# Designing a minibinder against a DUF7344 protein

The target is a DUF7344 domain-containing protein from Halopiger.

Target sequence: MSRSTHHDLLFEALADGHRRRLCAYLADRDGTVEFADACATLCERSQCSRRTLEIELHHVHLPLLADADIIDYTQGADRIEPAENLPVAETILETTAEATCT

Starting binder sequence: SNMSPDMLEKIAKKVLEKLDSKNNKEVARFLIYGLKSFKESGEVDEEKLSIIYQPIEELAKKIVEKTGDVEPLRELEALA

Predicted complex (target, then binder):
Amino acid sequence: MSRSTHHDLLFEALADGHRRRLCAYLADRDGTVEFADACATLCERSQCSRRTLEIELHHVHLPLLADADIIDYTQGADRIEPAENLPVAETILETTAEATCT
Amino acid sequence: SNMSPDMLEKIAKKVLEKLDSKNNKEVARFLIYGLKSFKESGEVDEEKLSIIYQPIEELAKKIVEKTGDVEPLRELEALA
Repeated sequence: MSRSTHHDLLFEALADGHRRRLCAYLADRDGTVEFADACATLCERSQCSRRTLEIELHHVHLPLLADADIIDYTQGADRIEPAENLPVAETILETTAEATCT
Repeated sequence: SNMSPDMLEKIAKKVLEKLDSKNNKEVARFLIYGLKSFKESGEVDEEKLSIIYQPIEELAKKIVEKTGDVEPLRELEALA
């Protein structure tokens, strides 16, 4: 879609609950995180299998977050780094957080 | 996807309470795009769209007031 901008990419990136939770995970930590640890944490909070979540992260979620400049990751994706738009995502997510939960 | 009109409304109202964020322009453009997407879908009633519009308009007006940047407000008014 030639109409897509980084505004479209940011909204699309944060439209999914798994992607929002990954952003919150990164925002709670300083710097780079291990993919395996992030996946384990997200898996504990969802009812999908670990294998299914890993596949979706690699093929759908990480690419969409990277396209929105929220994260960086490389081929093989064993580490995920904050990127320029993670603070924007953090601002959005802070305003949607539930009052008492982690 | 699971971004909902109710979530967009909550984001808009909370961001309005915290106007000193340095990311207010980027959040405003996020909100305006979300509102546009819901409007174009035809799946959200006009009353709900109007409720979401109000805090986004207030945010856009405050961005003009604080920075002089009229583009968020112009984009929002084009949806009305």

All structures and binding changes described here come from computation, and none has been observed in an experiment.

## The loop between binder helices 1 and 2

The first variant is p.Met7Ile/p.Asn23Val. The binder's Met7, in helix 1, grazes the target's Arg20, while Asn23, in the loop after that helix, rests against target Val88 and hydrogen-bonds to Thr91. Predicted binding is greatly reduced, so the starting design remains the current lead. The variant cannot be placed reliably on the target. Valine has no side-chain group to form the hydrogen bond, which may matter, but either mutation could be responsible.

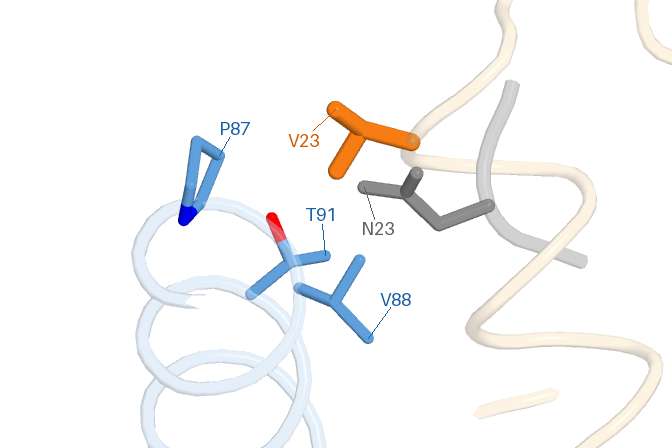
The p.Asn23Val site near target Pro87, Val88 and Thr91, with the old side chain gray, the new one orange and target residues blue. Throughout, dashed lines are the polar contacts of just the one model drawn; the text follows the consensus of the predictions, so the two can differ.

In p.Lys13Glu/p.Ser21Asp/p.Asn23Ile, the same asparagine changes along with two binder residues that have no lasting contact with the target. This variant scores far below the current lead, and its position on the target is again uncertain. Both variants replace a small polar loop residue with a β-branched hydrophobic one, which casts suspicion on position 23, although the added negative charge could also contribute.

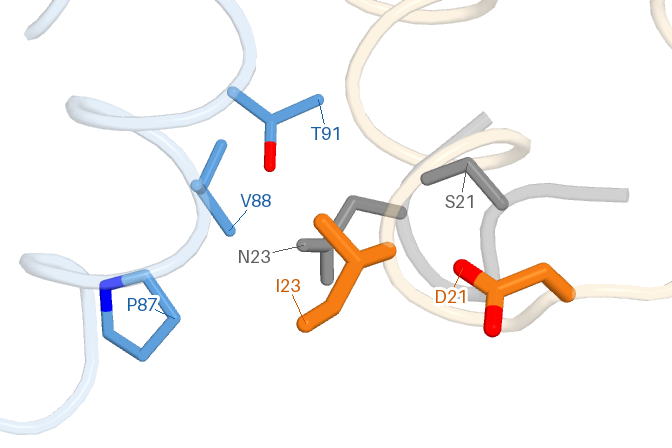
The p.Asn23Ile and p.Ser21Asp mutations, shown with target Pro87, Val88 and Thr91.

## The binder face opposite target His7 and Phe11

Next comes p.Leu8Met/p.Arg29Tyr. The binder's Leu8, in helix 1, only brushes target Phe11, and Arg29, in helix 2, has no stable partner on the target. The modelled interface deteriorates. Met8 does lie against Phe11, Tyr29 meets target His7, and the binder's Glu26 gains a hydrogen bond to that histidine, but binder Ile11 loses its packing against target Ile92. That hydrophobic contact may be worth more than the additions; the contacts alone do not settle it.

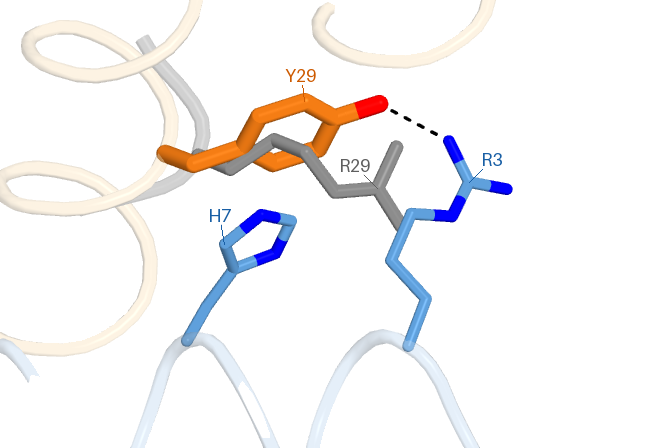
The p.Arg29Tyr mutation beside target Arg3 and His7.

The variant p.Met7Gln/p.Tyr33Asn alters the binder methionine near target Arg20 and a helix 2 tyrosine that lies across target Asp8 and Phe11. It is predicted to diminish binding sharply, and no dependable bound arrangement emerges. Both replacements are polar amides, and asparagine is much shorter than tyrosine, so a loss of nonpolar surface is a plausible cause.

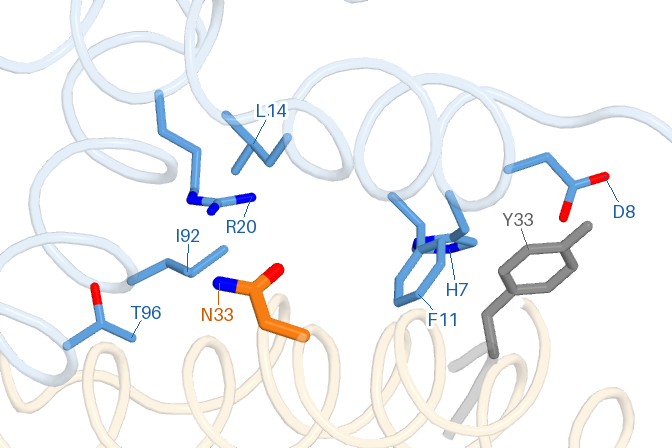
The p.Tyr33Asn mutation, overlaid on the earlier design's pose, with nearby target residues including Asp8 and Phe11.

Both mutations in p.Val27Ile/p.Arg29Trp fall in binder helix 2, where Val27 touches target Ile92 and Arg29 makes no regular contact. Predicted binding is improved, and this variant becomes the current lead. Ile27 reaches target Thr91 as well as Ile92, and Trp29 lies against His7. The extra nonpolar surface apparently outweighs two losses: the salt bridge from binder Lys18 to target Glu94, and the contact of binder Tyr33 with target Phe11. Tyrosine at 29 also reached His7 without an overall gain, so touching the histidine is not sufficient, and the credit cannot be divided between these two mutations.

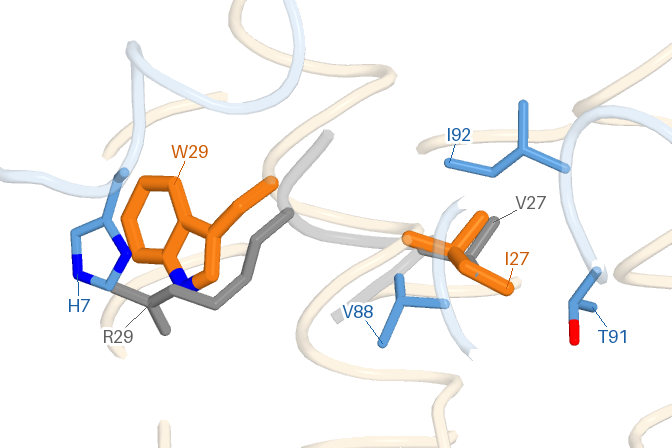
The p.Val27Ile and p.Arg29Trp mutations with target His7, Val88, Thr91 and Ile92.

With p.Asn2Tyr/p.Ser37Asn, two light contacts change. The binder's Asn2, in the N-terminal loop, skims target Ala15, Asp16 and Arg20, and Ser37, in helix 2, skims Phe11. The variant scores below the current lead. Asn37 stays marginal, whereas Tyr2 settles against target Arg20 and Thr96, hydrogen-bonding to the latter, and binder Met7 gains a contact with Ala99. However, the backbone hydrogen bonds from binder Ser1 to target Gly17 and Arg20, and from binder Met3 to target Ala15, all disappear. Losing this anchorage probably costs more than the new contacts return.

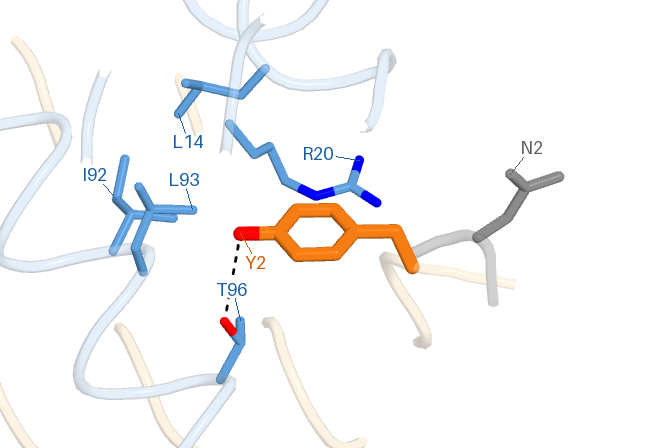
The p.Asn2Tyr mutation near target Arg20 and Thr96, with the old binder overlaid on the new pose.

The variant p.Leu8Phe/p.Val70Phe changes the binder leucine at the edge of target Phe11 and a helix 4 valine that has no regular target contact. The modelled interface improves, and both mutations are carried into the new current lead. Phe8 now sits against target Phe11, as does the binder's Phe38, and Trp29 gains a hydrogen bond to His7, though Ile27 eases away from Thr91. A cluster of rigid aromatic rings may enclose Phe11 better than leucine or flexible methionine allows. Phe70 stays out of the interface, but an indirect contribution cannot be excluded.

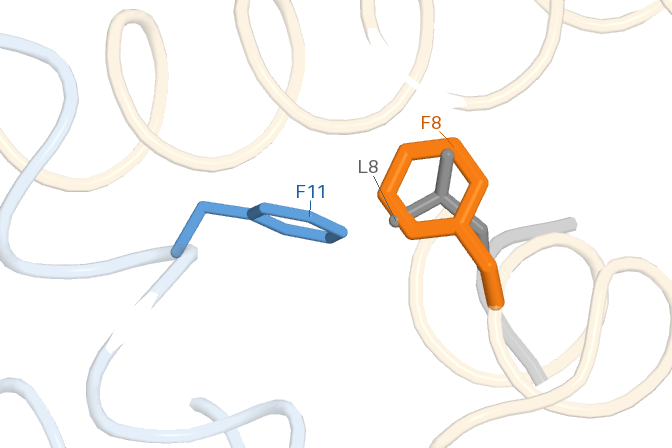
The p.Leu8Phe mutation next to target Phe11.

## The patches around target Val88 and Gly17

In p.Asn23Asp/p.Glu26Tyr, both original binder residues lean on target Val88, one from the loop and one from helix 2; Asn23 no longer shows its hydrogen bond to Thr91 in the current lead. Predicted binding falls steeply. Tyr26 contacts target Leu10 and Val88, but Asp23 only grazes Val88 and Thr91. Aspartate has nearly the shape of asparagine, so its charge may be unwelcome beside a hydrophobic residue, although the bulk of Tyr26 is another possible cause.

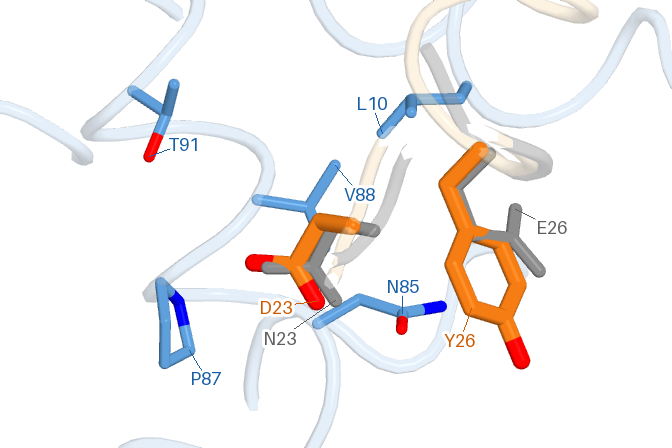
The p.Glu26Tyr and p.Asn23Asp mutations with target Leu10, Asn85, Pro87, Val88 and Thr91.

Three sites change in p.Ser1Arg/p.Phe30Trp/p.Phe38Leu. The binder's Ser1 hydrogen-bonds through backbone groups to target Gly17 and Arg20, Phe30 nestles among target Leu10, Phe11, Leu14 and Ile92, and Phe38 touches Phe11. Predicted binding is reduced. Arg1 makes only glancing contacts, Trp30 misses Leu14, and Leu38 no longer reaches Phe11. Binder Met3 trades target Ala15 for Arg20, and binder Ile11 and Tyr33 regain target Ile92 and Phe11, respectively. These gains seem not to compensate for a loss at every mutated site.

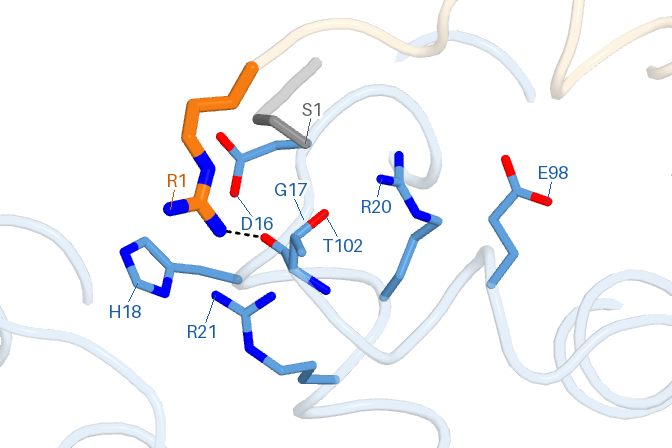
The p.Ser1Arg mutation among target residues including Asp16, Gly17, Arg20, Arg21 and Thr102.

The variant p.Asn23Val/p.Phe38Leu replaces the binder residues that touch target Val88 and Phe11, respectively. The modelled interface deteriorates badly. Neither new side chain holds a contact, and the binder shifts. Its Ile11 and Val15 gain packing around target Val88, Ile92 and Thr95, while its N-terminus loses the backbone hydrogen bonds to Ala15 and Gly17. Removing support at two separate places may let the whole binder slide.

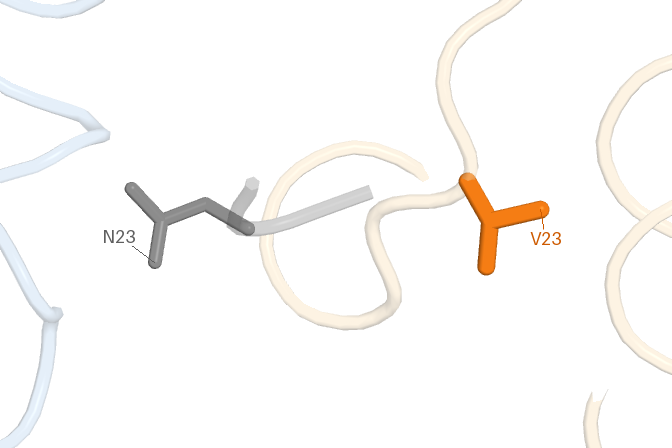
The p.Asn23Val mutation, with the old binder overlaid on the new pose and no target residue close enough to be drawn.

In p.Phe8Met/p.Asn23Arg, the binder's ring against target Phe11 changes together with its asparagine against Val88. The variant scores far below the current lead. Met8 still touches Phe11, and Arg23 reaches target Thr91 and forms salt bridges with Glu94 and Glu98. The binder is displaced, however: its Lys14 moves from target Thr95 to Ala99, Ile27 meets Thr91 and Thr95, and Trp29 loses its hydrogen bond to His7. Exposed salt bridges often add little because water competes for the charges, and here they may come at the price of a poorer overall fit.

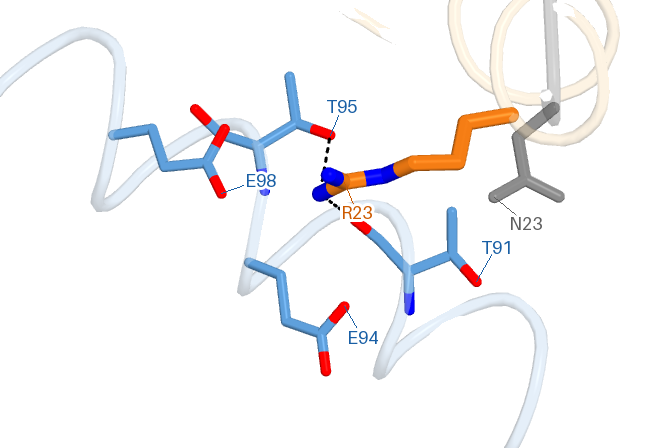
The p.Asn23Arg mutation with target Thr91, Glu94, Thr95 and Glu98, the old binder overlaid on the new pose.

## Binder helix 1 and the target's C-terminal helix

The variant p.Met7Thr/p.Ile27Val shortens two binder side chains. In the current lead, Met7 rests against target Arg20 and Glu98, and Ile27 lightly touches Val88, Thr91 and Ile92. This pair is predicted to diminish binding greatly. Thr7 only skims target Arg20 and Thr102, Val27 remains marginal, and the hydrogen bonds from binder Ser1 to Gly17 and from Trp29 to His7 are lost. Threonine is probably too short and polar to fill the space at 7, though the return to valine at 27 may share the cost.

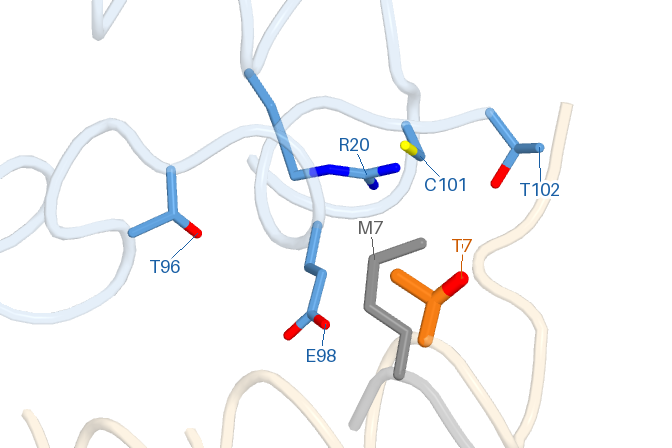
The p.Met7Thr mutation near target Arg20, Thr96, Glu98, Cys101 and Thr102.

With p.Ile11Leu/p.Phe38Arg, the binder residues changed are an isoleucine against target Thr96 and a phenylalanine against target Phe11. Predicted binding is severely reduced. Leu11 contacts Ile92 and Thr95 instead, Arg38 finds no lasting partner, and the binder moves. New contacts from binder Ser1, Met7 and Tyr33 accompany the loss of the backbone hydrogen bonds to target Ala15 and Gly17. Like leucine, arginine at 38 fails to reach Phe11, suggesting that the ring helps seat the binder.

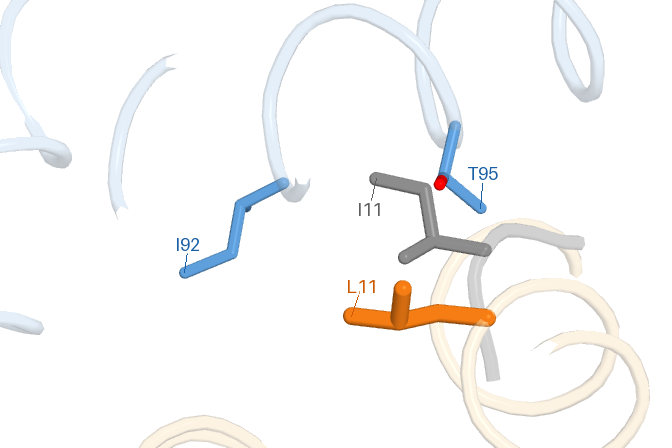
The p.Ile11Leu mutation beside target Ile92 and Thr95, with the old binder overlaid on the new pose.

The variant p.Ser1Arg/p.Val15His changes the binder serine bonded to target Gly17 and Arg20, plus a helix 1 valine that brushes Thr91 and Thr95. It scores far below the current lead. Arg1 keeps the backbone bond to Gly17 and adds a salt bridge to target Asp16, though the bond to Arg20 is gone. His15 lies against Thr91, and binder Met7 gains Thr96. These contacts do not explain so large a drop; partial burial of the polar histidine is one possibility.

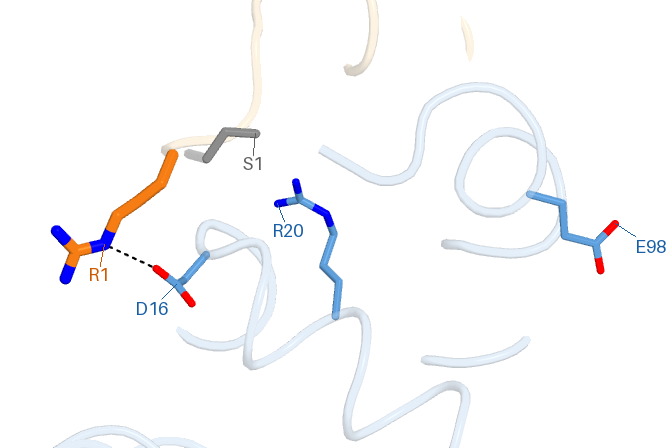
The p.Ser1Arg mutation with target Asp16, Arg20 and Glu98.

In p.Asn2Tyr/p.Met7Leu/p.Gln54Arg, the binder's Asn2 starts out skimming target Ala15, Asp16 and Arg20, Met7 lies against Arg20 and Glu98, and Gln54, in helix 3, has no regular target contact. The combination is predicted to boost binding and becomes the current lead. Tyr2 rests on Ala15, Leu7 fits against Glu98 and Ala99, and Arg54 stays out of contact. Unlike in the earlier Tyr2 variant, the N-terminal backbone bonds to Ala15 and Gly17 survive, so the tyrosine's effect seems to depend on its context. Leucine is nonpolar and favors helices, without the β-branch of isoleucine or threonine or the polar end of glutamine. That may suit position 7, although its effect is not isolated.

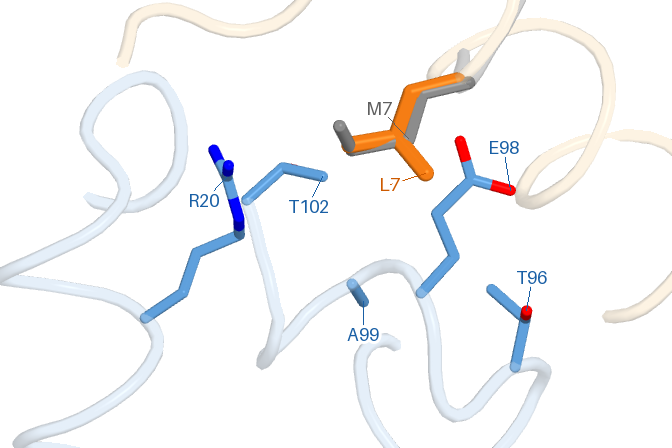
The p.Met7Leu mutation among target Arg20, Thr96, Glu98, Ala99 and Thr102.

The variant p.Lys10Ala/p.Ile11Met/p.Gly34Lys touches both interface helices of the binder. Lys10 forms a salt bridge with target Glu98, Ile11 has light contacts with Ile92, Thr95, Thr96 and Ala99, and Gly34, in helix 2, grazes Phe11. The modelled interface deteriorates sharply, and no trustworthy placement is found. Alanine cannot form the salt bridge, and a long lysine at 34 may crowd the region around Phe11.

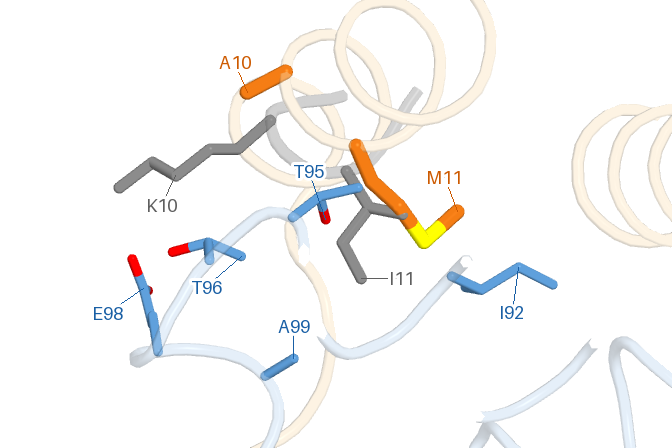
The p.Ile11Met and p.Lys10Ala mutations, overlaid on the earlier design's pose, with target Ile92, Thr95, Thr96, Glu98 and Ala99.

In p.Lys10Met/p.Gly34Val, the binder's partner for target Glu98 and its glycine near Phe11 change while Ile11 stays. Predicted binding is again greatly reduced, with the binder's position unresolved. Evidently this can happen without any mutation at 11. Methionine has roughly lysine's length but no charge, and valine needs room that glycine does not, so lost charge pairing, crowding or both could be the cause.

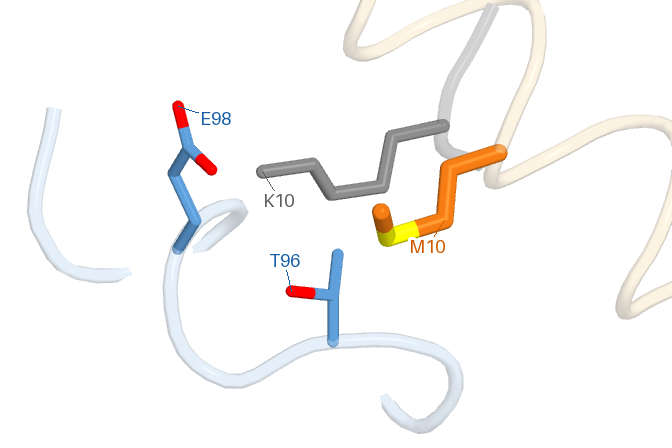
The p.Lys10Met mutation, overlaid on the earlier design's pose, near target Thr96 and Glu98.

The variant p.Ile11Leu/p.Tyr33Leu replaces the binder isoleucine that skims the target's C-terminal helix and the tyrosine that lies against target Asp8. It scores far below the current lead. Leu11 contacts target Thr95 and Thr96, and Leu33 still touches Asp8, so the contacts offer no clear explanation. The exact shape of isoleucine or the broad ring of tyrosine may matter, since every variant replacing either has fared much worse.

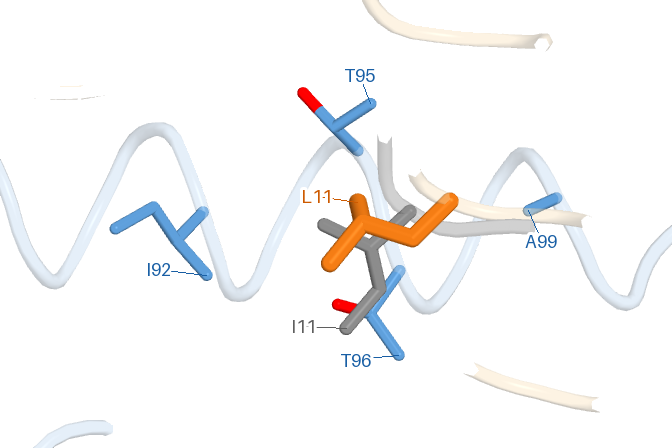
The p.Ile11Leu mutation with target Ile92, Thr95, Thr96 and Ala99.

## The interface as a whole

The best design carries p.Asn2Tyr/p.Met7Leu/p.Leu8Phe/p.Val27Ile/p.Arg29Trp/p.Gln54Arg/p.Val70Phe. It scores far above the starting design, and its interface is predicted with confidence.

Final binder sequence: SYMSPDLFEKIAKKVLEKLDSKNNKEIAWFLIYGLKSFKESGEVDEEKLSIIYRPIEELAKKIVEKTGDFEPLRELEALA

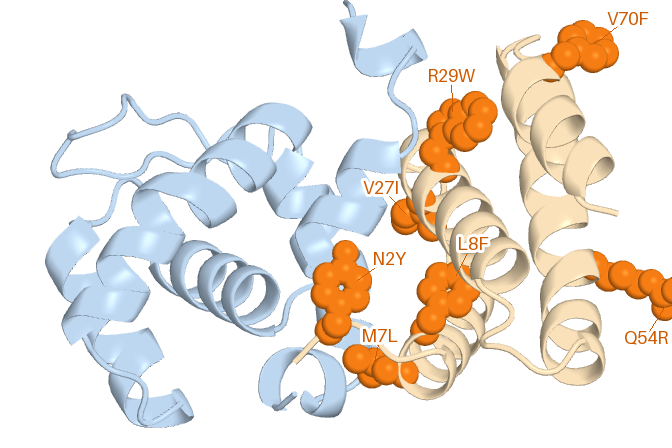
The whole final complex, with the target pale blue, the binder pale orange and side chains that differ from the start as orange spheres.

Because mutations always came in groups, preferences at single positions remain inferences. The predictions favor an aromatic face around target Phe11, built from binder Phe8, Phe38 and Phe30, the last also reaching target Leu10, Leu14 and Ile92. Beside it, binder Trp29 covers target His7 and Tyr33 covers Asp8. Binder positions 34 and 37 appear best kept small.

Along the target's C-terminal helix, the predictions favor binder Leu7 against Glu98 and Ala99, a positive Lys10 paired with Glu98, and Lys14 and Val15 against Thr95, with isoleucine at binder positions 11 and 27. Target Val88 is best met by the small, neutral Asn23 together with Glu26. At the binder's N-terminus, Ser1 and Met3 should keep their backbone hydrogen bonds to target Gly17 and Ala15, with Tyr2 resting on Ala15.

The predictions disfavor hydrophobic or charged replacements for binder Asn23, polar or β-branched residues at 7, arginine at 1, and removal of the rings at 8, 33 and 38. They also argue against adding a salt bridge or a patch of packing when it comes with a shifted binder or a loosened N-terminus.